Changes to an antibody Fv against a Microbotryum protein

The target is the Microbotryum protein BQ5605_C007g04474.

Target sequence (residues cited without a prefix): MNAYIVAFKKPEDHPTATDDHISELSKRVEHQGGEIKHVYSSRTMRGFAATMPDALKDEFEANPAIKYVEPDGPVTTQ

Starting Fv (heavy chain H:, light chain L:, each numbered sequentially): VH: EVKLHQSGAELVNPGASVKISCKAPGYTLTDALIEWVKQRPGHGLEWIGEIYPKEGYTNYNEKFKDKATFTADTSSNTAYMQLSSLTSDDSAVYYCAKSPKYYWGQGTTVTVSS VL: DIELTQSPSSMYASLGERVTITCKASQDIDNDINWFQQKPGKSPKTLIYHSHLLIDGVPSRFSGSGSGQDYSLIISSLEFEDMGIYYCLQDDKFPYTFGGGTKLELK

Predicted starting complex, target first:
């Protein structure tokens, strides 16, 4: 299990990036033993921070609703 | 590295159709988001659209929605693009690429005679 | 459609020179920009994705920067193998669109 930030595309530009789809993907994280650490729901950032297996992270990276997946690593200000 | 392999060059008559294949040995391409791109001299690069076979998702550039059709075959692990009603404007190099990092195939040259 | 304007359309540069290629979008694309290098007769090769993230195996002399509408690809010290045509692509809004290309030649 590693920590990742999963950012979603804007639904007005990418119809697959619905709130239902985000909820579905977050449930898959928990089903595989991951933990949702934070949910982002602002206009400029939609997604979640979670722990998950690297196989699931690779699968999410390929999903058309997902903008990017980054390691949830330390920044200098944390 | 993911290396995409495309079918070979096509020389075809106007009005015909052509089907270009795209696959990656050792990688399950039907689990990938696949982009299709057209390149012509003097017209640069154009995004045709994308397919995500795992969820039955396609999205076409409106410019190409009556020209291109994307399919995928999970049994052969192959993605396809069919181009229909070919004209000289369809003569180009066509690429598939795996998103989000855009791992590109080698390209398929389509030449429409006359 | 989002128009990407690359500048310059072509340039000459010397070995070891710092090269900057720009891509200006007609509207905010939220760092959803990718940079490719293409050699004659070859397919494009991705260098940078999501504005600044380097593809594994791409030399560290390549970097990307920018935000909003204004983005740059930077080669910190030009090498012989860096000659070719560079393209930007936005994948923020459909349809995805490419810049017109920048041809980089050795001076």
């Amino acid at each position: 299990m590693n920590a990742y930030i999963v950012a979603f595309k804007k639904p007005e530009d990418h119809p697959t990036a619905t709130d239902d789809h985000i909820s579905e993907l977050s449930k898959r994280v928990e089903h595989q033993g991951g933990e949702i650490k934070h949910v982002y729901s602002s206009r400029t950032m939609r997604g979640f921070a979670a722990t998950m297996p690297d196989a699931l992270k690779d699968e999410f990276e390929a999903n058309p609703a997902i903008k990017y997946v980054e390691p949830d690593g330390p920044v200098t200000t944390q | 590295e993911v290396k995409l392999h495309q079918s070979g060059a096509e020389l075809v008559n106007p009005g015909a159709s052509v089907k270009i294949s795209c696959k990656a040995p050792g990688y399950t391409l039907t689990d990938a988001l696949i982009e299709w791109v057209k390149q012509r001299p003097g017209h640069g690069l154009e995004w045709i659209g994308e397919i995500y076979p795992k969820e039955g998702y396609t999205n076409y550039n409106e410019k190409f929605k009556d020209k291109a059709t994307f399919t995928a075959d999970t049994s052969s692990n192959t993605a396809y693009m069919q181009l229909s009603s070919l004209t000289s404007d369809d003569s180009a190099v066509y690429y598939c690429a795996k998103s989000p990092k855009y791992y590109w195939g080698q390209g398929t040259t389509v030449t429409v005679s006359s | 459609d989002i128009e990407l304007t690359q500048s310059p359309s072509s340039m000459y540069a010397s070995l070891g020179e710092r090269v900057t290629i720009t891509c200006k979008a007609s509207q905010d694309i939220d760092n959803d920009i990718n940079w490719f290098q293409q050699k004659p007769g070859k397919s494009p090769k991705t260098l940078i994705y999501h504005s600044h993230l380097l593809i594994d195996g791409v030399p560290s002399r390549f970097s990307g920067s920018g935000s909003g509408q204004d983005y740059s690809l930077i080669i910190s010290s030009l090498e012989f193998e860096d000659m070719g045509i560079y393209y930007c692509l936005q994948d923020d809004k459909f349809p995805y669109t490419f810049g017109g290309g920048t041809k980089l030649e050795l001076k």

All structures and effects described here are computed predictions, not measurements.

Step 1. H:E55L, in CDR-H2, ranks lower than the starting design, which remains the current lead. The glutamate hydrogen-bonds to N63 in a target loop, a bond that a leucine side chain cannot make. Losing it may be the cost, but the variant has no reliably predicted pose in which to check this.

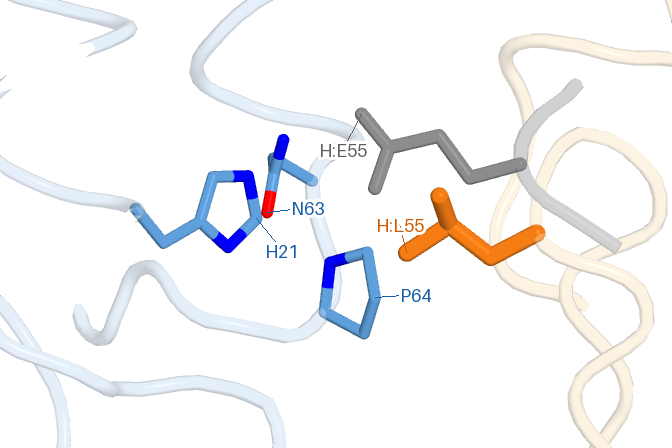
H:E55L beside target H21, N63 and P64, with the old side chain in gray, the new one in orange and target residues in blue. Dashes in these pictures mark polar contacts in a single prediction; the description keeps to bonds found in a majority of the models.

Step 2. H:Y57W, also in CDR-H2, is strongly disfavored by the calculation and is dropped. The tyrosine rests against the loop residues T16 and P64, whereas the tryptophan variant cannot be placed on the target with confidence. The larger ring may be hard to accommodate in the interface as it stands at this step.

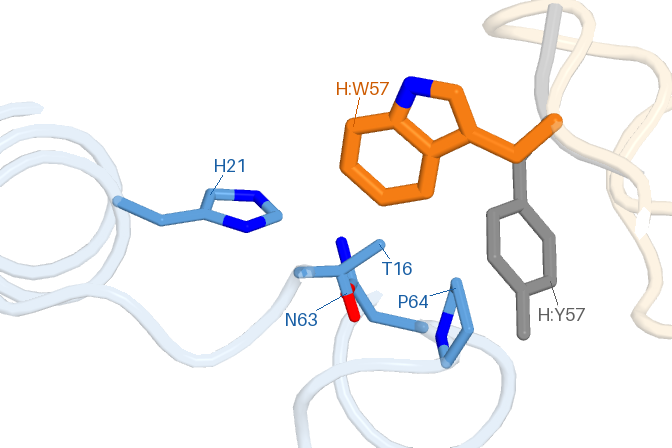
H:Y57W laid onto the earlier design's pose, with target T16, H21, N63 and P64.

Step 3. With H:Y57K, L:D30G and L:H50A together, the modelled interaction gets much weaker, and the current lead stands. The changes remove the ring that lies against T16 and P64, the CDR-L1 carboxylate that pairs with K67, and the CDR-L2 imidazole that meets Y68. No dependable pose emerges, and the loss cannot be apportioned among them.

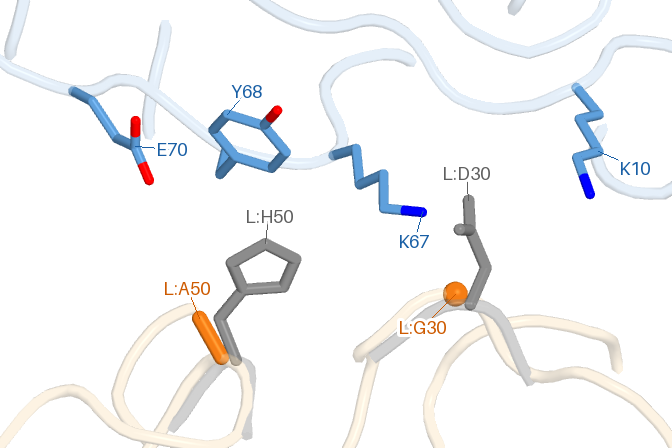
L:D30G and L:H50A laid onto the earlier design's pose, with target K10, K67, Y68 and E70.

Step 4. The combination of H:A32W, L:D30W and L:K93Y ranks far lower and is discarded. In the current lead, H:A32 of CDR-H1 only grazes A62, while L:D30 forms a salt bridge with K67 and L:K93 of CDR-L3 forms one with D13. Both the lost charge pairing and the added aromatic bulk are plausible causes, though the variant's placement is too uncertain to say.

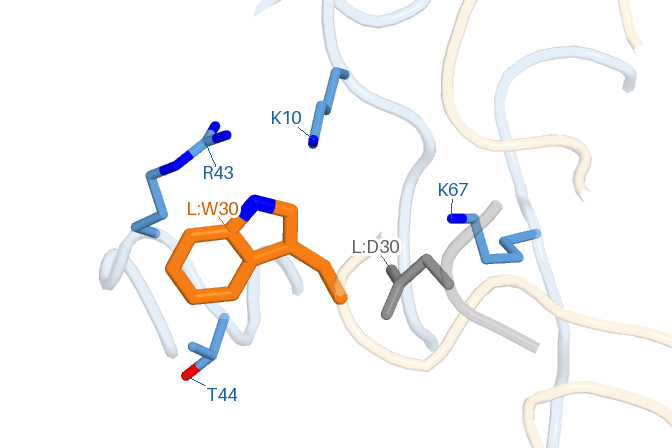
L:D30W with target K10, R43, T44 and K67.

Step 5. H:Y57F makes the modelled interaction much weaker and is not kept. Phenylalanine retains the ring that lies against T16 and P64 and lacks only the hydroxyl, yet the prediction no longer settles on a trustworthy pose. The tyrosine shows no hydrogen bond to the target, so its contacts do not explain so large an effect.

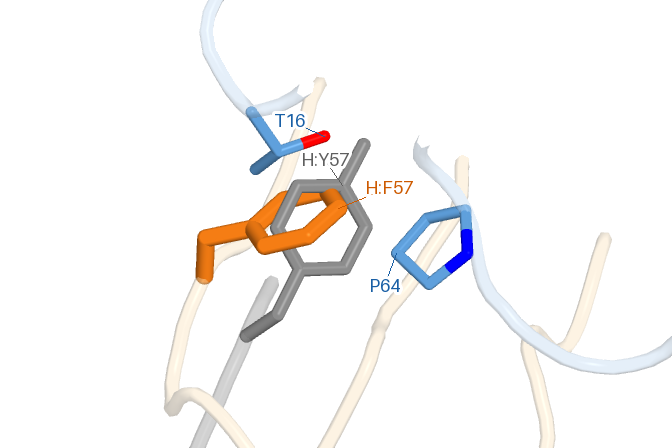
H:Y57F with target T16 and P64.

Step 6. H:E55L, H:P100K and H:Y102F are together favored by the calculation, and this variant becomes the current lead. In CDR-H3, the proline that leaned on E61 gives way to a lysine that lies along I66 and hydrogen-bonds to the backbone of N63 and I66. A long, flexible side chain tipped with an ammonium group is well suited to reaching a loop's exposed carbonyls. H:L55 only brushes H21 and P64, and neither aromatic residue at H:102 keeps a steady contact. Elsewhere, salt bridges form from H:K101 to E61 and from L:D32 to K9, and L:H50 settles against K67. The lysine is the likeliest contributor, but this step does not isolate it.

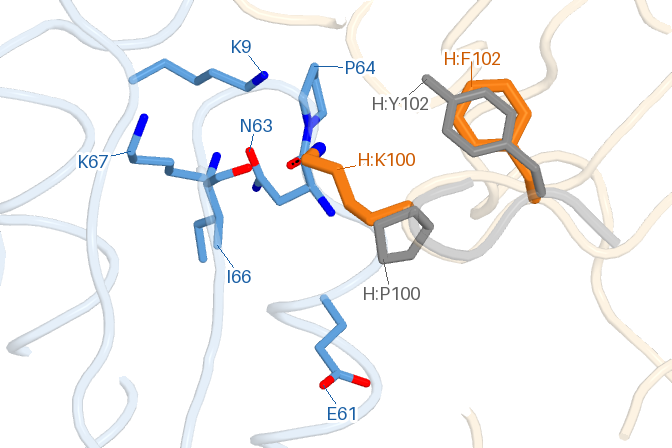
H:P100K and H:Y102F with target K9, E61, N63, P64, I66 and K67.

Step 7. The reversion H:K100P ranks far below the current lead, so the lysine stays. Proline returns to E61 and offers no donor for the backbone of N63 or I66. The light chain suffers too, losing the backbone hydrogen bond between L:D30 and K67, the L:D32 salt bridge with K9 and the packing of L:H50 against K67. This single change isolates the advantage of lysine over proline, and suggests that the position helps seat both chains.

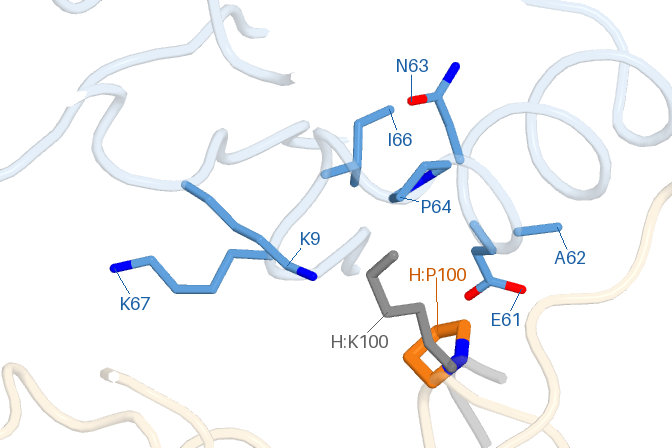
H:K100P with target K9, E61, A62, N63, P64, I66 and K67.

Step 8. The calculation disfavors H:L33G, H:Y57L and H:S99Y as a set, and none is carried forward. In CDR-H1, glycine exchanges the leucine's packing against P64 for a main-chain hydrogen bond with A62. H:L57 reaches T16 but no longer P64. In CDR-H3, where serine just skimmed E61 and A62, H:Y99 lies against P64 and hydrogen-bonds to K9, which also gains a bond from L:Y96. Meanwhile H:K100 leaves N63 and I66 for the backbone of K67. The new ring may crowd the lysine out of its site, although any of the three changes could be responsible.

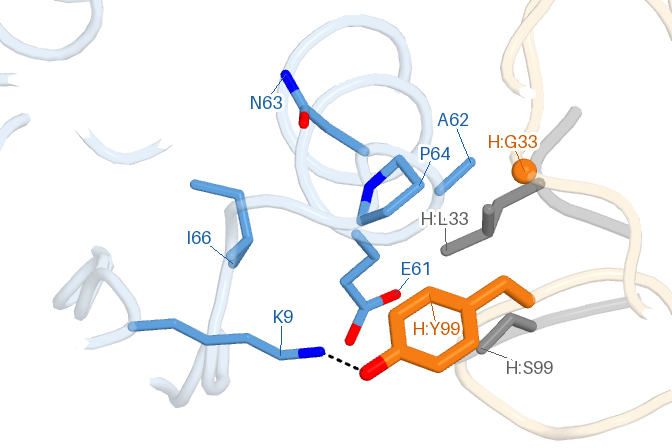
H:S99Y and H:L33G with target K9, E61, A62, N63, P64 and I66.

Step 9. The framework change L:Y49K leaves the ranking essentially unchanged, and the current lead keeps its tyrosine. That residue has only glancing contact with E61 and V69, and the lysine finds no lasting partner. H:K100 loses its bond to N63 and its packing against I66, and H:K101 loses its salt bridge with E61. These particular contacts may therefore matter less than they appear to.

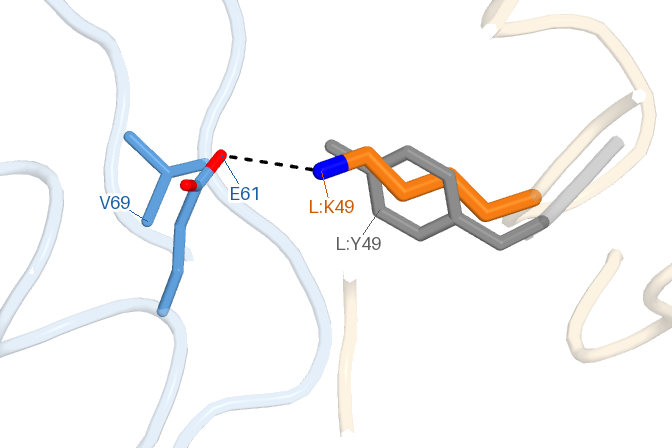
L:Y49K with target E61 and V69.

Step 10. With H:Y52L in CDR-H2, the modelled interaction gets weaker, so the change is set aside. Tyrosine spans N63 and P64, while leucine covers only P64. H:L33 gains packing against A62, but H:Y57 parts from T16 and L:D32 loses its salt bridge with K9. A broad, flat ring seems to fit this stretch of loop better than a shorter, branched chain.

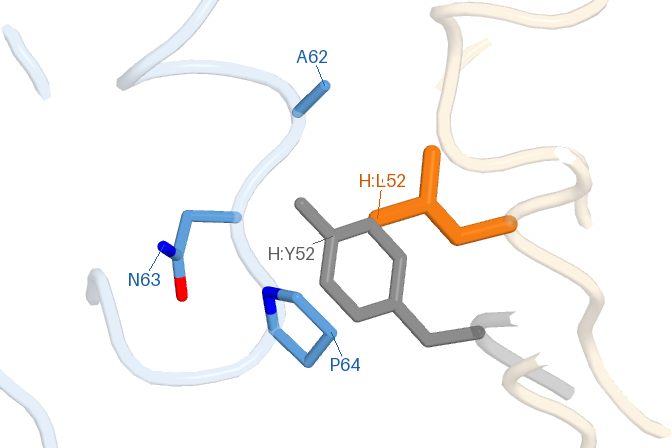
H:Y52L with target A62, N63 and P64.

Step 11. H:G56D, in CDR-H2, ranks higher and gives the new current lead. Neither glycine nor aspartate stays in contact with the target, and the gains all appear elsewhere. H:K100 makes a main-chain hydrogen bond with E61, L:D30 pairs with K10, and L:Y49 hydrogen-bonds to the backbone of V69. Aspartate adds a negative charge and restricts the backbone more than glycine does, so it may act indirectly, through loop shape or overall charge.

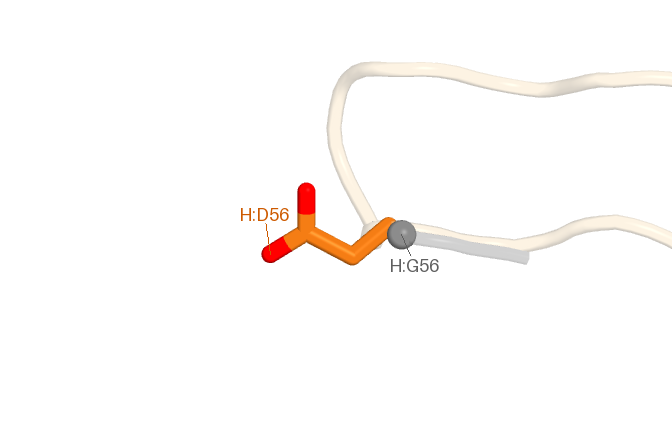
H:G56D, with no target residue near enough to be drawn.

Step 12. L:D32T, L:L53V and L:K93H, one in each light-chain CDR, are strongly disfavored by the calculation, and the current lead is retained. Threonine still touches K67 but cannot replace the aspartate's salt bridges with K9 and K67. Valine scarcely reaches E70, where leucine lay against both Y68 and E70. Histidine reduces the salt bridge and packing with D13 to a faint contact. Gains elsewhere, including H:Y52 against A62 and a bond from L:Y96 to K9, do not compensate. The lost charge pairs are a likely cause, though no change is tested alone.

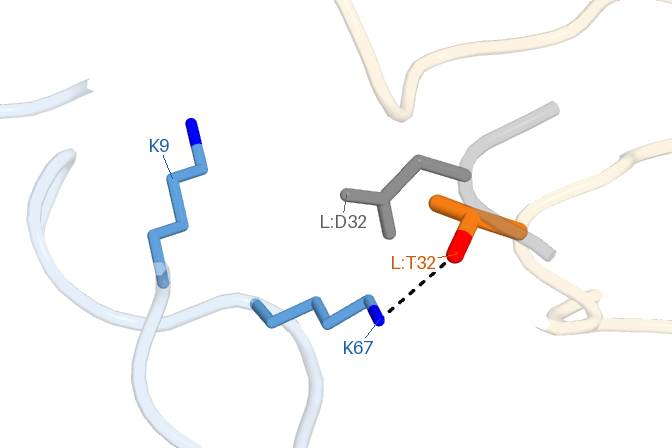
L:D32T with target K9 and K67.

Step 13. H:Y57W, now made on the current lead, ranks about level with it and is not adopted. Tryptophan keeps the tyrosine's contacts with T16 and P64 and extends to P15, without evident benefit. The same change is heavily penalized in step 2, so tolerance of the larger ring appears to depend on the surrounding sequence, which now differs at the neighboring H:55 and H:56 and in CDR-H3.

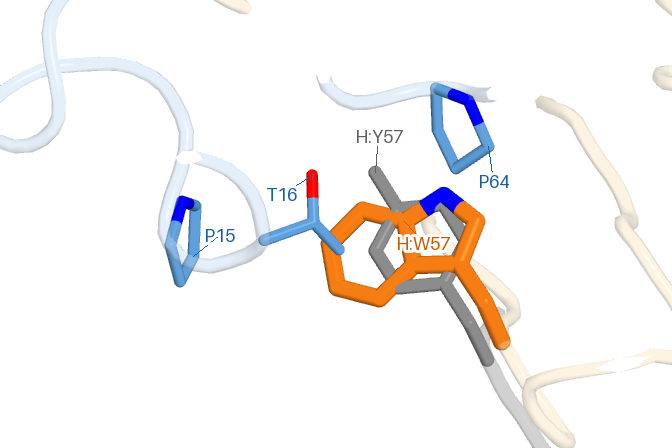
H:Y57W with target P15, T16 and P64.

Step 14. L:Y49L weakens the modelled interaction and is dropped. The tyrosine now hydrogen-bonds to the backbone of V69 in the target's strand, whereas leucine makes no persistent contact. H:K100 loses its bond to N63 and comes close to the like-charged K9, and the salt bridge with K10 passes from L:D30 to L:D92. The V69 bond had not yet formed in step 9, which may explain why replacing the tyrosine is tolerated there, although the substitute also differs.

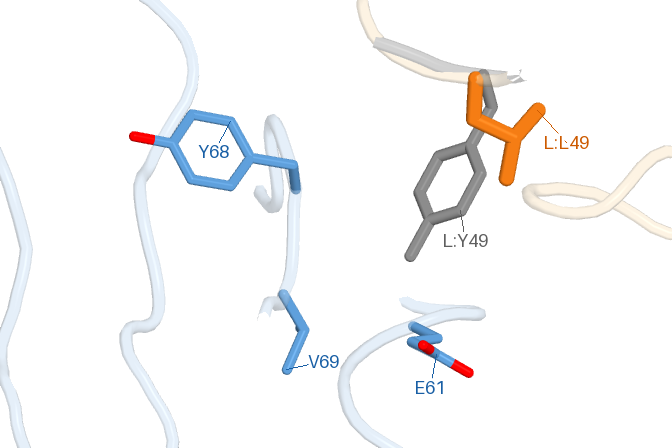
L:Y49L with target E61, Y68 and V69.

Step 15. Together, H:D31I, H:Y52L and L:Y49W rank far lower, leaving the current lead in place. Isoleucine removes a CDR-H1 negative charge from beside E59 but makes only slight contact with A62. H:L52 again holds P64 without N63. Tryptophan spreads over E61, Y68 and V69 at the expense of the hydrogen bond to V69. Although L:D92 gains a salt bridge with K67, those from L:D30 to K10 and L:D32 to K9 disappear, as does the main-chain bond between H:K100 and E61. Step 10 suggests that H:Y52L bears part of the cost, but the other shares are unknown.

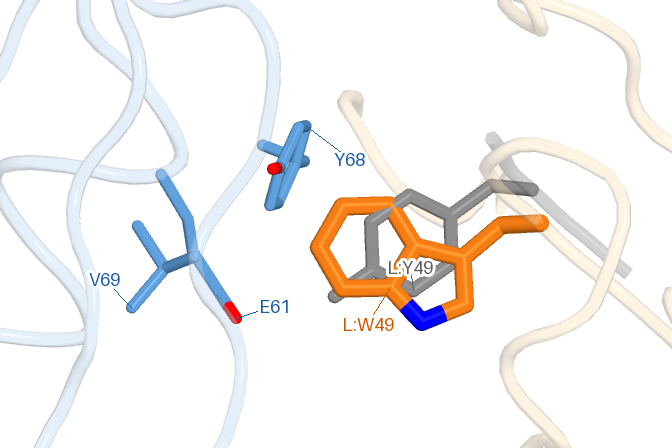
L:Y49W with target E61, Y68 and V69.

Step 16. H:S99G, in CDR-H3, is strongly favored by the calculation and joins the current lead. Glycine, like serine, only skims E61 and A62, so the difference seems to lie around it. H:L33 gains a main-chain hydrogen bond with A62, and H:K100 comes to rest against P64. The ranking rises even though H:K100 nears K9 and gives up its bond to N63, H:Y57 leaves P64, and L:D30 loses K10. Removing the side chain and freeing the backbone may let the heavy chain sit closer to the end of the target's helix, a reading consistent with the lower rank of the H:Y99 variant in step 8.

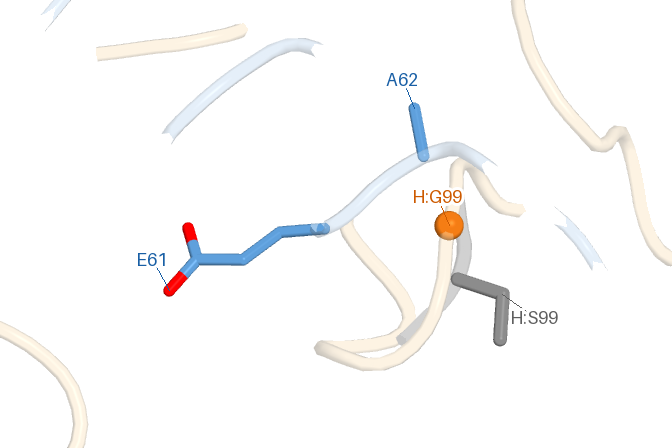
H:S99G with target E61 and A62.

The best design overall comes from step 16. It carries H:E55L, H:G56D, H:S99G, H:P100K and H:Y102F with an unchanged light chain, ranks far above the start, and has a confidently predicted interface.

Final sequence: VH: EVKLHQSGAELVNPGASVKISCKAPGYTLTDALIEWVKQRPGHGLEWIGEIYPKLDYTNYNEKFKDKATFTADTSSNTAYMQLSSLTSDDSAVYYCAKGKKFYWGQGTTVTVSS VL: DIELTQSPSSMYASLGERVTITCKASQDIDNDINWFQQKPGKSPKTLIYHSHLLIDGVPSRFSGSGSGQDYSLIISSLEFEDMGIYYCLQDDKFPYTFGGGTKLELK

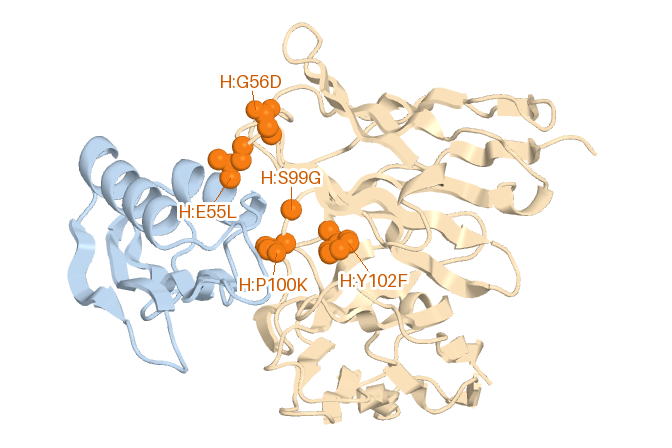
The whole final complex, with the target in pale blue, the binder in pale orange and the side chains that differ from the start as orange spheres.

On the heavy chain, the predictions favor a close fit to the helix end and loop running from E61 to I66. Lysine at H:100 lies against P64 and I66 and bonds through its main chain to E61, flanked by glycine at H:99 and by H:K101, which pairs with E61. H:L33 covers P64 and bonds to the backbone of A62, tyrosine at H:52 engages N63 and P64, and tyrosine at H:57 meets T16. Aspartate is preferred to glycine at H:56 despite making no steady contact. Neither H:L55 nor H:F102 is shown to help by itself.

On the light chain, the predictions favor keeping complementary charges: aspartates at L:30, L:32 and L:91 facing K9 and K67, and lysine at L:93 facing D13. Along the strand from K67 to E70, L:Y49 supplies a hydrogen bond to the target backbone while L:H50 and L:L53 supply packing. L:D92, L:F94 and L:Y96 contact H14 but are never varied.

The calculation argues against proline at H:100, leucine at H:52 or L:49, phenylalanine at H:57 in the starting design, and combinations that strip the light chain of its salt bridges. No variant with an enlarged aromatic side chain ranks higher, so the predicted preference is for paired charges and access to the target's backbone over added bulk.